The target in this run was an SGNH hydrolase-type esterase domain-containing protein from Enterococcus, possibly just one domain of it. The site lay along a helix, the loop and strand that follow it, and parts of neighbouring helices. The binder was a nanobody, numbered here sequentially along its chain.

Target sequence: MHIYLSGDSLIARHEGYQQPILNHLLKEKDASIKITNTAVPGINSQQFLHQYNKLGPNQNFDYLVVLLGTNDLATHKQISLEQFKININEIITRLLKRYHSQQIILVSPPPVDENKQQFRTNHLVLTYSKILEEECIAYNLKFLSLYQLLSNQEVPVTQLLQGTLDDGLHFGETAYSIFSDALYELFVECKY

Starting nanobody: QVQLVESGGGSVQAGGSLRLSCAASGVTESLLSMGWFRQAPGKQREFVAAILISNGSTYYADSVKGRFTITRDNAKNTMYLQMDSLKPEDTAVYYCNALDRKRSFSFRNYWGQGTQVTVSS

This is the structural model for those sequences.
Amino acid sequence: MHIYLSGDSLIARHEGYQQPILNHLLKEKDASIKITNTAVPGINSQQFLHQYNKLGPNQNFDYLVVLLGTNDLATHKQISLEQFKININEIITRLLKRYHSQQIILVSPPPVDENKQQFRTNHLVLTYSKILEEECIAYNLKFLSLYQLLSNQEVPVTQLLQGTLDDGLHFGETAYSIFSDALYELFVECKY
Amino acid sequence: QVQLVESGGGSVQAGGSLRLSCAASGVTESLLSMGWFRQAPGKQREFVAAILISNGSTYYADSVKGRFTITRDNAKNTMYLQMDSLKPEDTAVYYCNALDRKRSFSFRNYWGQGTQVTVSS
């Protein structure tokens, strides 16, 4: 199984591993998994779109996983909701020229600790995530809400958000394990 | 479980029209959208049109925009695809699709068996 992973720092981070932690955790679940990871820390939807020829998928993949929006919603460098929707729609349209809709998984941004995050609120996370969800419904893509996934765990969300940066955004290994489990479930879900 | 049955496929000359129907049973309040996909021989299945249950918004692939119209009859749990100005490249098996919320964080898809549409020049 060949997986395309892309997005921002949440996809790119190593969290102490020799490769992106998500790459490591997915390969642990299924040793047959091969990963192409093009994630760029700090990237937003507009930058991803402008760099699509470099960062976008360019070969056959079983699944494509894209996490964008975390930097779009940040108030100090914000992409407006309207422009975010336009950018996501364009990215989806380009992907659909080559890939089946059920191969595409959009991942929305995680919850944040507002006591530590200066430029992000959970209201903004939910607002931008709604755009992603609606686009996935419209185009029959697969969707993963990190906000709902991590907020519905037995442990407090603030504990899950304790990664090596401890910045209220970049979550730790427990949250990545939960994230990778949810992704793998989507990869092995019977198409019919 | 949601079950979907397509009908209304057939053969038509280019420039003609067809209307596809999709009857849904087992539908619950967790339904998010209904839509149409198509697959030509040797091609991947591609998105055609969708309608959101919550507000009735419609979405179309660029290749069919302005020619195809999706509608839904809530009382009959039936979705329709009106296909006008048909072209030979519209020739495909057309699949009805329903999208349901599987969990708070993910979706589930249901598919019909498909109906053949053939457009001759």
């Amino acid at each position: 199984m060949h997986i395309y992973l892309s997005g921002d720092s949440l996809i790119a981070r190593h969290e102490g591993y020799q490769q992106p932690i998500l790459n490591h955790l997915l390969k642990e679940k299924d040793a047959s998994i091969k990963i192409t990871n093009t994630a760029v820390p700090g990237i937003n939807s507009q930058q991803f779109l402008h760099q699509y020829n470099k960062l976008g998928p360019n070969q056959n993949f079983d699944y494509l996983v894209v996490l964008l929006g975390t930097n779009d919603l940040a108030t100090h460098k914000q992409i407006s909701l309207e422009q975010f929707k336009i950018n996501i729609n364009e990215i989806i349209t380009r992907l659909l020229k080559r890939y089946h809709s059920q191969q595409i998984i959009l991942v929305s941004p995680p919850p944040v600790d507002e006591n530590k995050q200066q430029f992000r609120t959970n209201h903004l996370v939910l607002t931008y995530s709604k755009i992603l969800e609606e686009e996935c419904i419209a185009y029959n893509l697969k969707f993963l809400s990190l906000y709902q996934l991590l907020s519905n765990q037995e442990v407090p969300v603030t504990q899950l958000l304790q990664g090596t940066l401890d910045d209220g955004l970049h979550f730790g290994e427990t949250a990545y394990s939960i994230f990778s489990d949810a992704l793998y479930e989507l990869f092995v879900e019977c198409k019919y | 479980q949601v079950q979907l049955v397509e009908s209304g496929g057939g053969s038509v000359q280019a420039g003609g029209s067809l209307r596809l129907s999709c009857a849904a049973s087992g539908v619950t309040e967790s339904l998010l959208s209904m839509g149409w996909f198509r697959q030509a021989p040797g091609k991947q299945r591609e998105f055609v049109a969708a309608i959101l249950i919550s507000n009735g918004s419609t979405y179309y692939a660029d290749s069919v925009k302005g020619r195809f119209t999706i509608t839904r009859d809530n009382a009959k749990n039936t979705m329709y695809l009106q296909m006008d100005s048909l072209k030979p490249e519209d020739t495909a098996v057309y699949y009805c699709n329903a999208l349901d919320r599987k969990r708070s964080f993910s979706f589930r898809n249901y598919w019909g068996q498909g109906t053949q549409v053939t457009v001759s020049s």

Every structure here was predicted, and every verdict on binding was computed from those structures rather than measured. Each trial mutated the best nanobody so far, which we'll call the working design.

## Trial 1: Positions 32 and 105

We began with glutamate in place of Leu32, in CDR1, and tyrosine in place of Phe105, in CDR3. Leu32 had rested on the target's Ile137. Phe105 had lain against the target's Leu144 and Leu149, with a backbone hydrogen bond to Ser145.

With both in place, predicted binding was weaker than for the working design. No reliable pose emerged. Both mutations brought polar groups to hydrophobic contacts, so either could have been responsible.

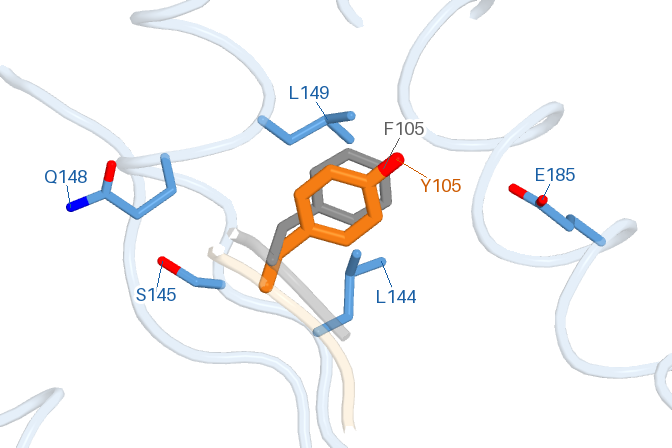
Tyrosine in place of Phe105 near the target's Leu144 and Leu149, with the old side chain gray, the new one orange and target residues blue. Each close-up shows one of several predicted models, with close polar atoms joined by dashes; a bond that most other predictions lack is treated as absent in the text.

## Trial 2: Position 59

Next came tryptophan in place of Tyr59, a CDR2 residue that sat against the target's Ala138.

This yielded a looser predicted binder, with no dependable pose. The larger ring may have been hard to accommodate.

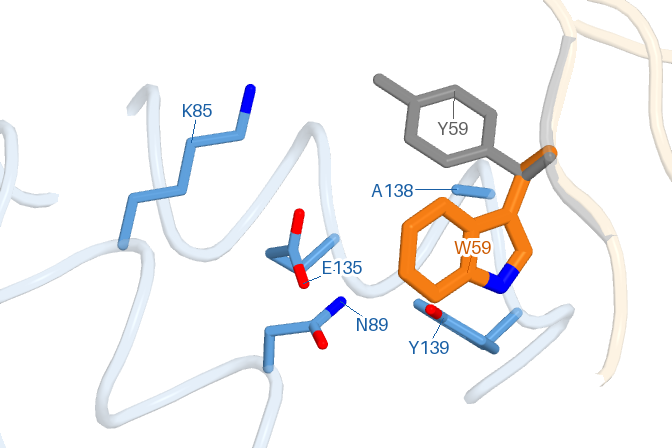
Tryptophan in place of Tyr59, laid onto the earlier pose near the target's Ala138 and Tyr139.

## Trial 3: Position 59

The same contact with the target's Ala138 was then tested with leucine in place of Tyr59.

The prediction flagged little change in affinity, and the working design stayed. Leucine leaned on the target's Tyr139. The binder's Phe47 and Ala50 lost their contacts here, while its Arg45 reached the target's Tyr192 and its Phe105 reached Gln148. Gains and losses apparently balanced.

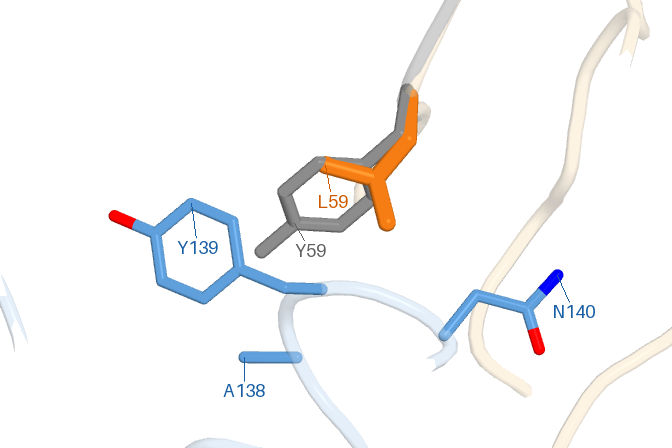
Leucine in place of Tyr59 near the target's Ala138 and Tyr139, with the old binder laid onto the new pose.

## Trial 4: Position 32

Here we had tyrosine in place of Leu32, the residue resting on the target's Ile137.

For this variant, we'd expect weaker binding than the working design's. Its placement was uncertain, but a long, hydroxyl-tipped ring plausibly fitted isoleucine less well than leucine had.

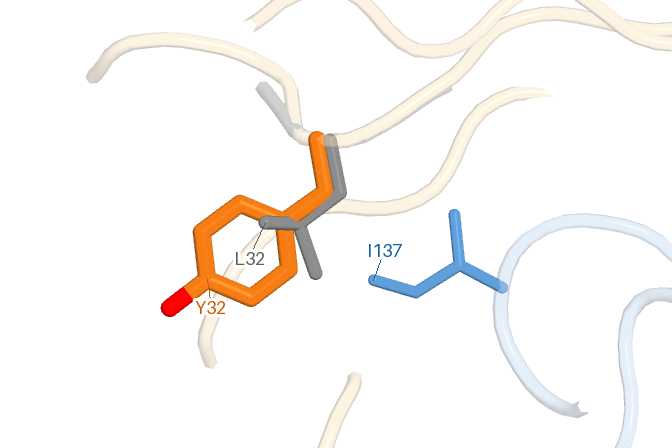
Tyrosine in place of Leu32, beside the target's Ile137.

## Trial 5: Position 97

This trial put lysine in place of Asn97, a CDR3 residue hydrogen-bonded to the target's Asn140.

With lysine there, modelled binding was weaker, and the complex had no convincing arrangement. A long, charged chain was probably a poor substitute for a short amide.

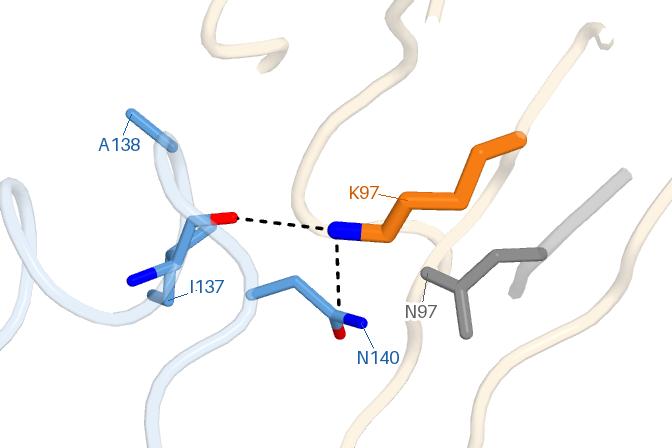
Lysine in place of Asn97, near the target's Asn140.

## Trial 6: Position 33

In CDR1, we then had tryptophan in place of Ser33, which only grazed the target's Ile137.

The mutation gave a looser binder by prediction. No trustworthy pose was found; perhaps the gap beside Ile137 was too narrow for so much bulk.

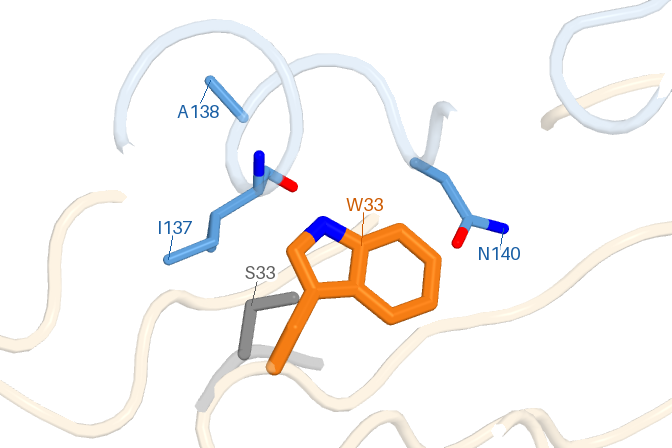
Tryptophan in place of Ser33, near the target's Ile137 and Asn140.

## Trial 7: Positions 97 and 109

Lysine in place of Asn97 returned, now with serine in place of Asn109. Both CDR3 asparagines had hydrogen-bonded to the target's Asn140, and Asn109 also to Gln102.

The prediction flagged a possible large loss of affinity, with the pose unresolved. The drop exceeded that for lysine alone, suggesting that Asn109 contributed too.

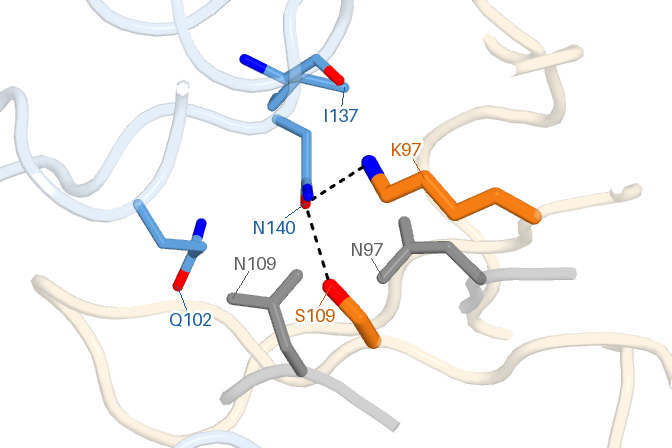
Lysine in place of Asn97 and serine in place of Asn109, near the target's Gln102 and Asn140.

## Trial 8: Positions 103 and 104

Within CDR3 came serine in place of Arg103 and alanine in place of Ser104. Arg103 had formed a salt bridge with the target's Glu185, and Ser104 a hydrogen bond with Asn152.

We'd expect this variant to bind far more strongly, and it became the working design. Yet Ser103 made no steady contact, and Ala104 merely brushed the target's Gln148. The binder's Tyr59 gained a hydrogen bond to the target's Glu135, while its Asn97 lost the bond to Asn140 and its Phe47 and Phe107 lost some packing. These contacts don't explain the gain, and neither mutation can be credited alone.

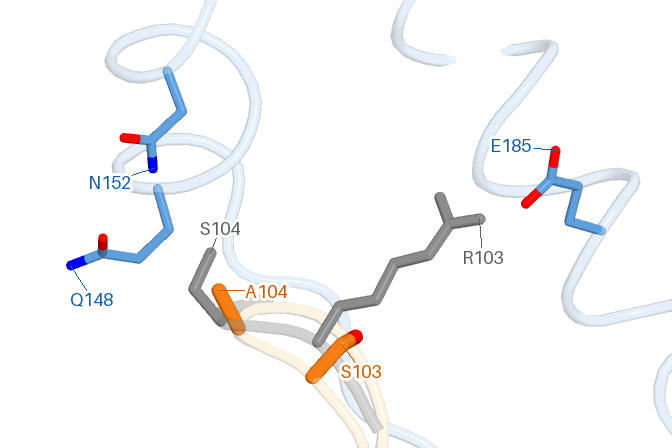
Serine in place of Arg103 and alanine in place of Ser104, near the target's Gln148, Asn152 and Glu185.

## Trial 9: Position 105

On that background came arginine in place of Phe105, which now lay against the target's Gln148 and Leu149.

With arginine in place, predicted binding was stronger, and the mutation was kept. It only skimmed the target's Phe143, Leu144, Gln148 and Leu149. A positive charge may have suited the nearby acidic Glu185, though no salt bridge appeared at this stage.

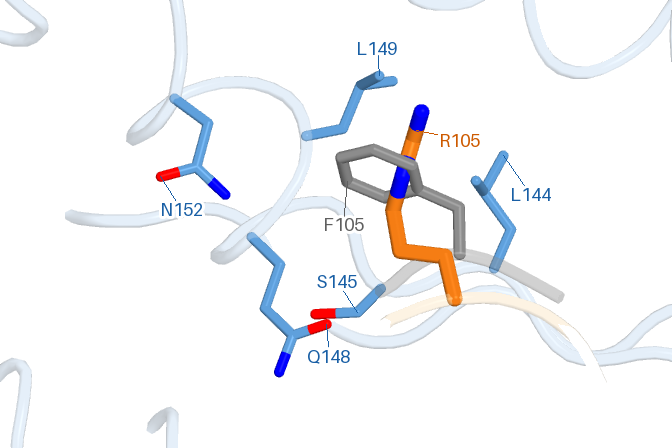
Arginine in place of Phe105, near the target's Leu144, Gln148 and Leu149.

## Trial 10: Position 107

Next was glutamine in place of Phe107, whose CDR3 ring nestled against the target's Ile137 and Phe143.

This produced a much looser predicted binder. Glutamine scarcely reached Ile137, and the binder's Arg45 lost a backbone hydrogen bond with the target's His100. A polar amide probably could not cover this hydrophobic patch as the ring had.

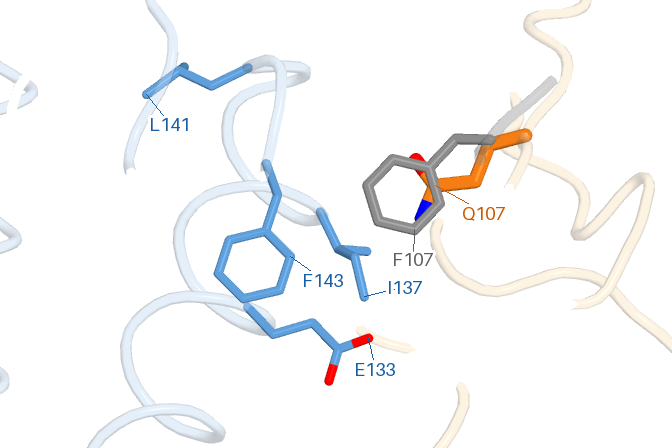
Glutamine in place of Phe107, near the target's Ile137 and Phe143.

## Trial 11: Position 32

We returned to CDR1 with asparagine in place of Leu32, still in contact with the target's Ile137.

The computed flag was a possible steep fall in affinity, without a reliable pose. Asparagine is close to leucine in size but polar, which suggests that hydrophobic character mattered here as well as shape.

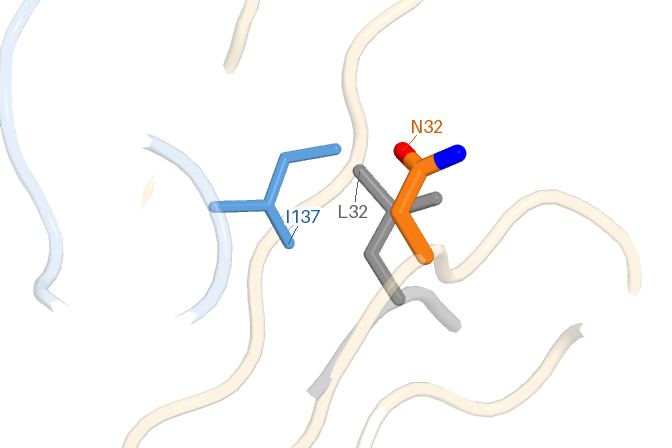
Asparagine in place of Leu32, beside the target's Ile137.

## Trial 12: Position 99

Then came tyrosine in place of Leu99, a CDR3 residue that also leaned on the target's Ile137.

For the tyrosine variant, we'd expect stronger binding, and it became the working design. Tyr99 kept the Ile137 contact, lay against the target's Asn140, and hydrogen-bonded to Gln102 and the backbone of Leu141. The binder's Asn97 also regained its bond to Asn140. Tyrosine likely suited this border, where hydrophobic surface meets polar groups.

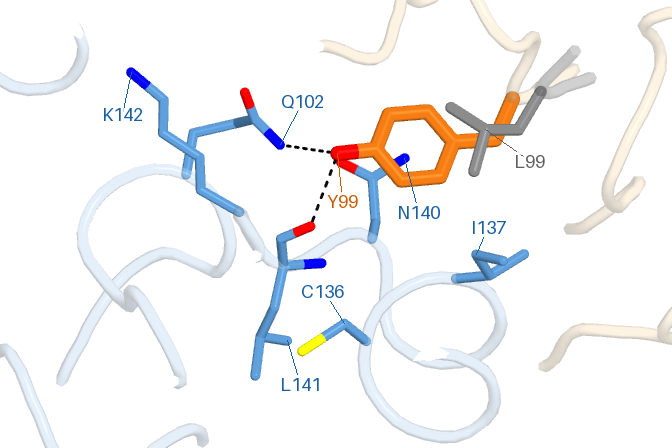
Tyrosine in place of Leu99, among the target's Gln102, Ile137, Asn140 and Leu141.

## Trial 13: Position 59

This trial put aspartate in place of Tyr59. By now the tyrosine lay against the target's Lys85, Ala138 and Tyr139, and hydrogen-bonded to Lys85 and Glu135.

With aspartate there, modelled binding was far weaker, and no credible pose remained. It probably lacked the nonpolar surface that tyrosine and leucine offered, and Glu135 may have repelled its charge.

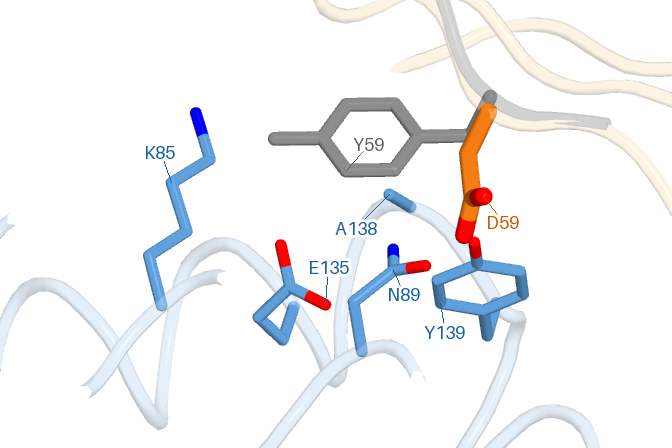
Aspartate in place of Tyr59, laid onto the earlier pose near the target's Lys85, Glu135 and Tyr139.

## Trial 14: Positions 105 and 107

Here tyrosine in place of Arg105 came with glutamine in place of Phe107. In the working design, Arg105 touched the target's Leu149 and now formed a salt bridge with Glu185, while Phe107 covered Ile137 and Phe143.

Together they yielded a looser predicted binder. Tyr105 rested on the target's Gln148 and Leu149 and hydrogen-bonded to Asn152, while Gln107 bonded to the backbone of Phe143. Those bonds apparently did not repay the lost charge pairing and hydrophobic cover.

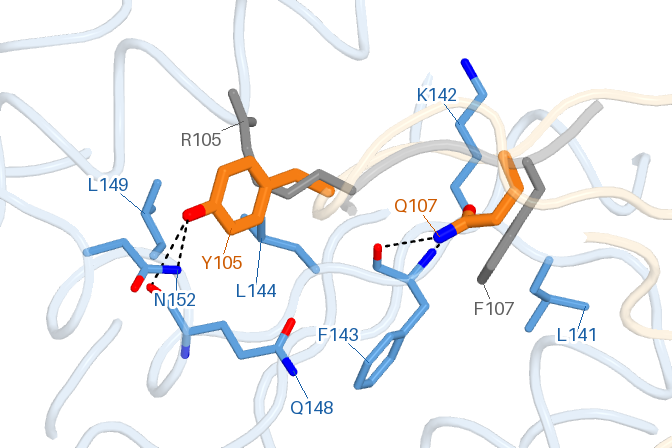
Tyrosine in place of Arg105 and glutamine in place of Phe107, near the target's Phe143, Leu149 and Asn152.

## Trial 15: Positions 106 and 107

Next came arginine in place of Ser106, which just brushed the target's Glu189, and isoleucine in place of Phe107, the ring on Ile137 and Phe143.

The prediction flagged a possible large affinity loss and left the pose in doubt. Isoleucine may have been hydrophobic but the wrong shape, although the arginine could equally have been at fault.

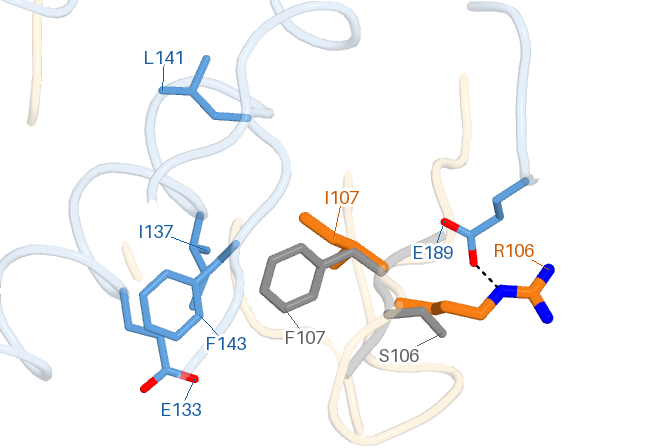
Arginine in place of Ser106 and isoleucine in place of Phe107, near the target's Ile137, Phe143 and Glu189.

## Trial 16: Position 33

We then had glycine in place of Ser33, which by this stage hydrogen-bonded to the backbone of the target's Ile137.

We'd expect much weaker binding from this variant. Glycine hardly touched Ile137, and the binder's Asn97 and Tyr99 lost their hydrogen bonds. Its Lys102 gained a salt bridge to the target's Glu189 and its Arg105 reached Leu144, seemingly too little compensation. The small serine hydroxyl may have steadied the surrounding network.

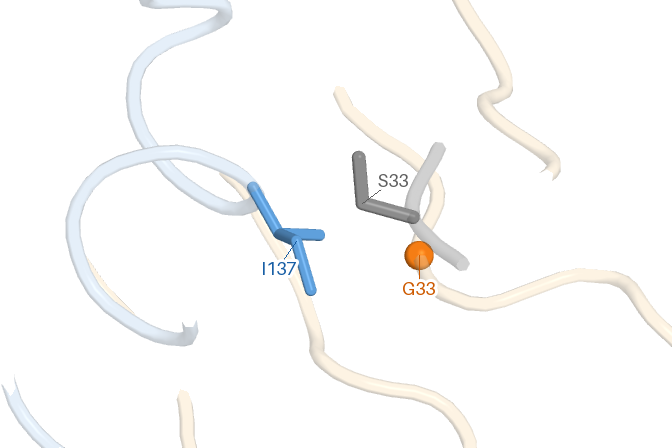
Glycine in place of Ser33, beside the target's Ile137.

## Trial 17: Positions 29 and 105

This trial paired serine in place of Glu29, a CDR1 residue without steady target contact, with tyrosine in place of Arg105, the partner of the target's Leu149 and Glu185.

With both in place, computed binding was far weaker. Ser29 likewise made no steady contact, while Tyr105 lay on the target's Leu144 and hydrogen-bonded to Glu185. Losing the salt bridge is a plausible cause, but an indirect effect of the serine can't be excluded.

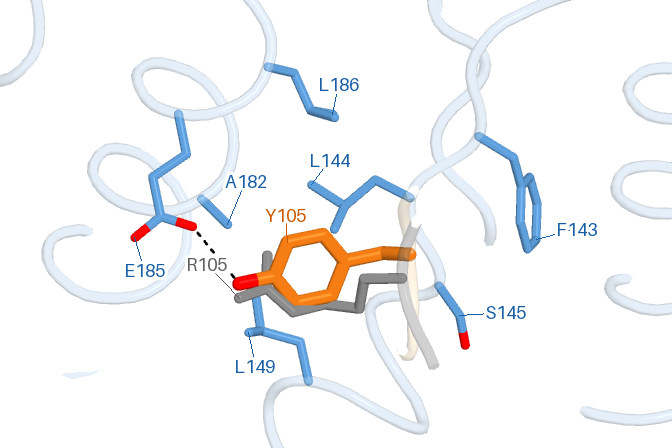
Tyrosine in place of Arg105, near the target's Leu144, Leu149 and Glu185.

## Trial 18: Position 107

Glutamine in place of Phe107 was tried alone again, now with the binder's Tyr99 present. The ring still sat on the target's Ile137 and Phe143.

The mutation yielded a far looser predicted binder, this time with no dependable pose. The patch seemed to need its hydrophobic partner on either background.

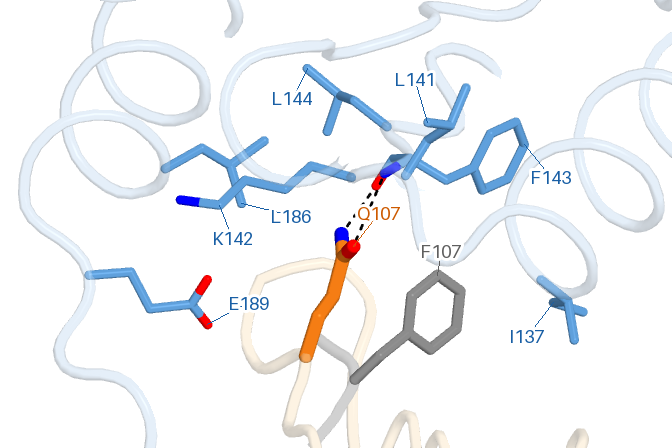
Glutamine in place of Phe107, near the target's Ile137, Leu141 and Phe143.

## What this target wants

The overall best was the design from trial 12, predicted to bind far more strongly than the starting nanobody, with a confidently modelled interface. It carried Tyr99, Ser103, Ala104 and Arg105, all in CDR3.

Final nanobody: QVQLVESGGGSVQAGGSLRLSCAASGVTESLLSMGWFRQAPGKQREFVAAILISNGSTYYADSVKGRFTITRDNAKNTMYLQMDSLKPEDTAVYYCNAYDRKSARSFRNYWGQGTQVTVSS

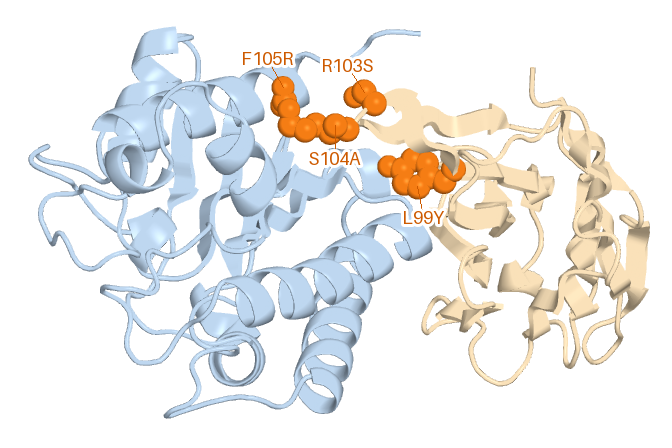
The final complex, with the target pale blue, the binder pale orange and side chains that differ from the start as orange spheres.

The predictions favor hydrophobic cover around the target's Ile137, supplied by the binder's Leu32 and Leu52, with an aromatic ring at 107 extending to the target's Phe143. Around that core they favor well-fitted polar groups on the binder: a small serine at 33 for the Ile137 backbone, asparagines at 97 and 109 for Asn140, and tyrosine at 99 for Gln102 and the Leu141 backbone.

At the edges, they favor the binder's Tyr59 against the target's Lys85, Glu135, Ala138 and Tyr139, though leucine did about as well early on. They also favor arginine at 105 facing the target's Glu185, and the small pair at 103 and 104, for reasons that remain unclear.

They argue against polar side chains at binder positions 32 and 107, tryptophan or glycine at 33, tryptophan or aspartate at 59, and lysine at 97.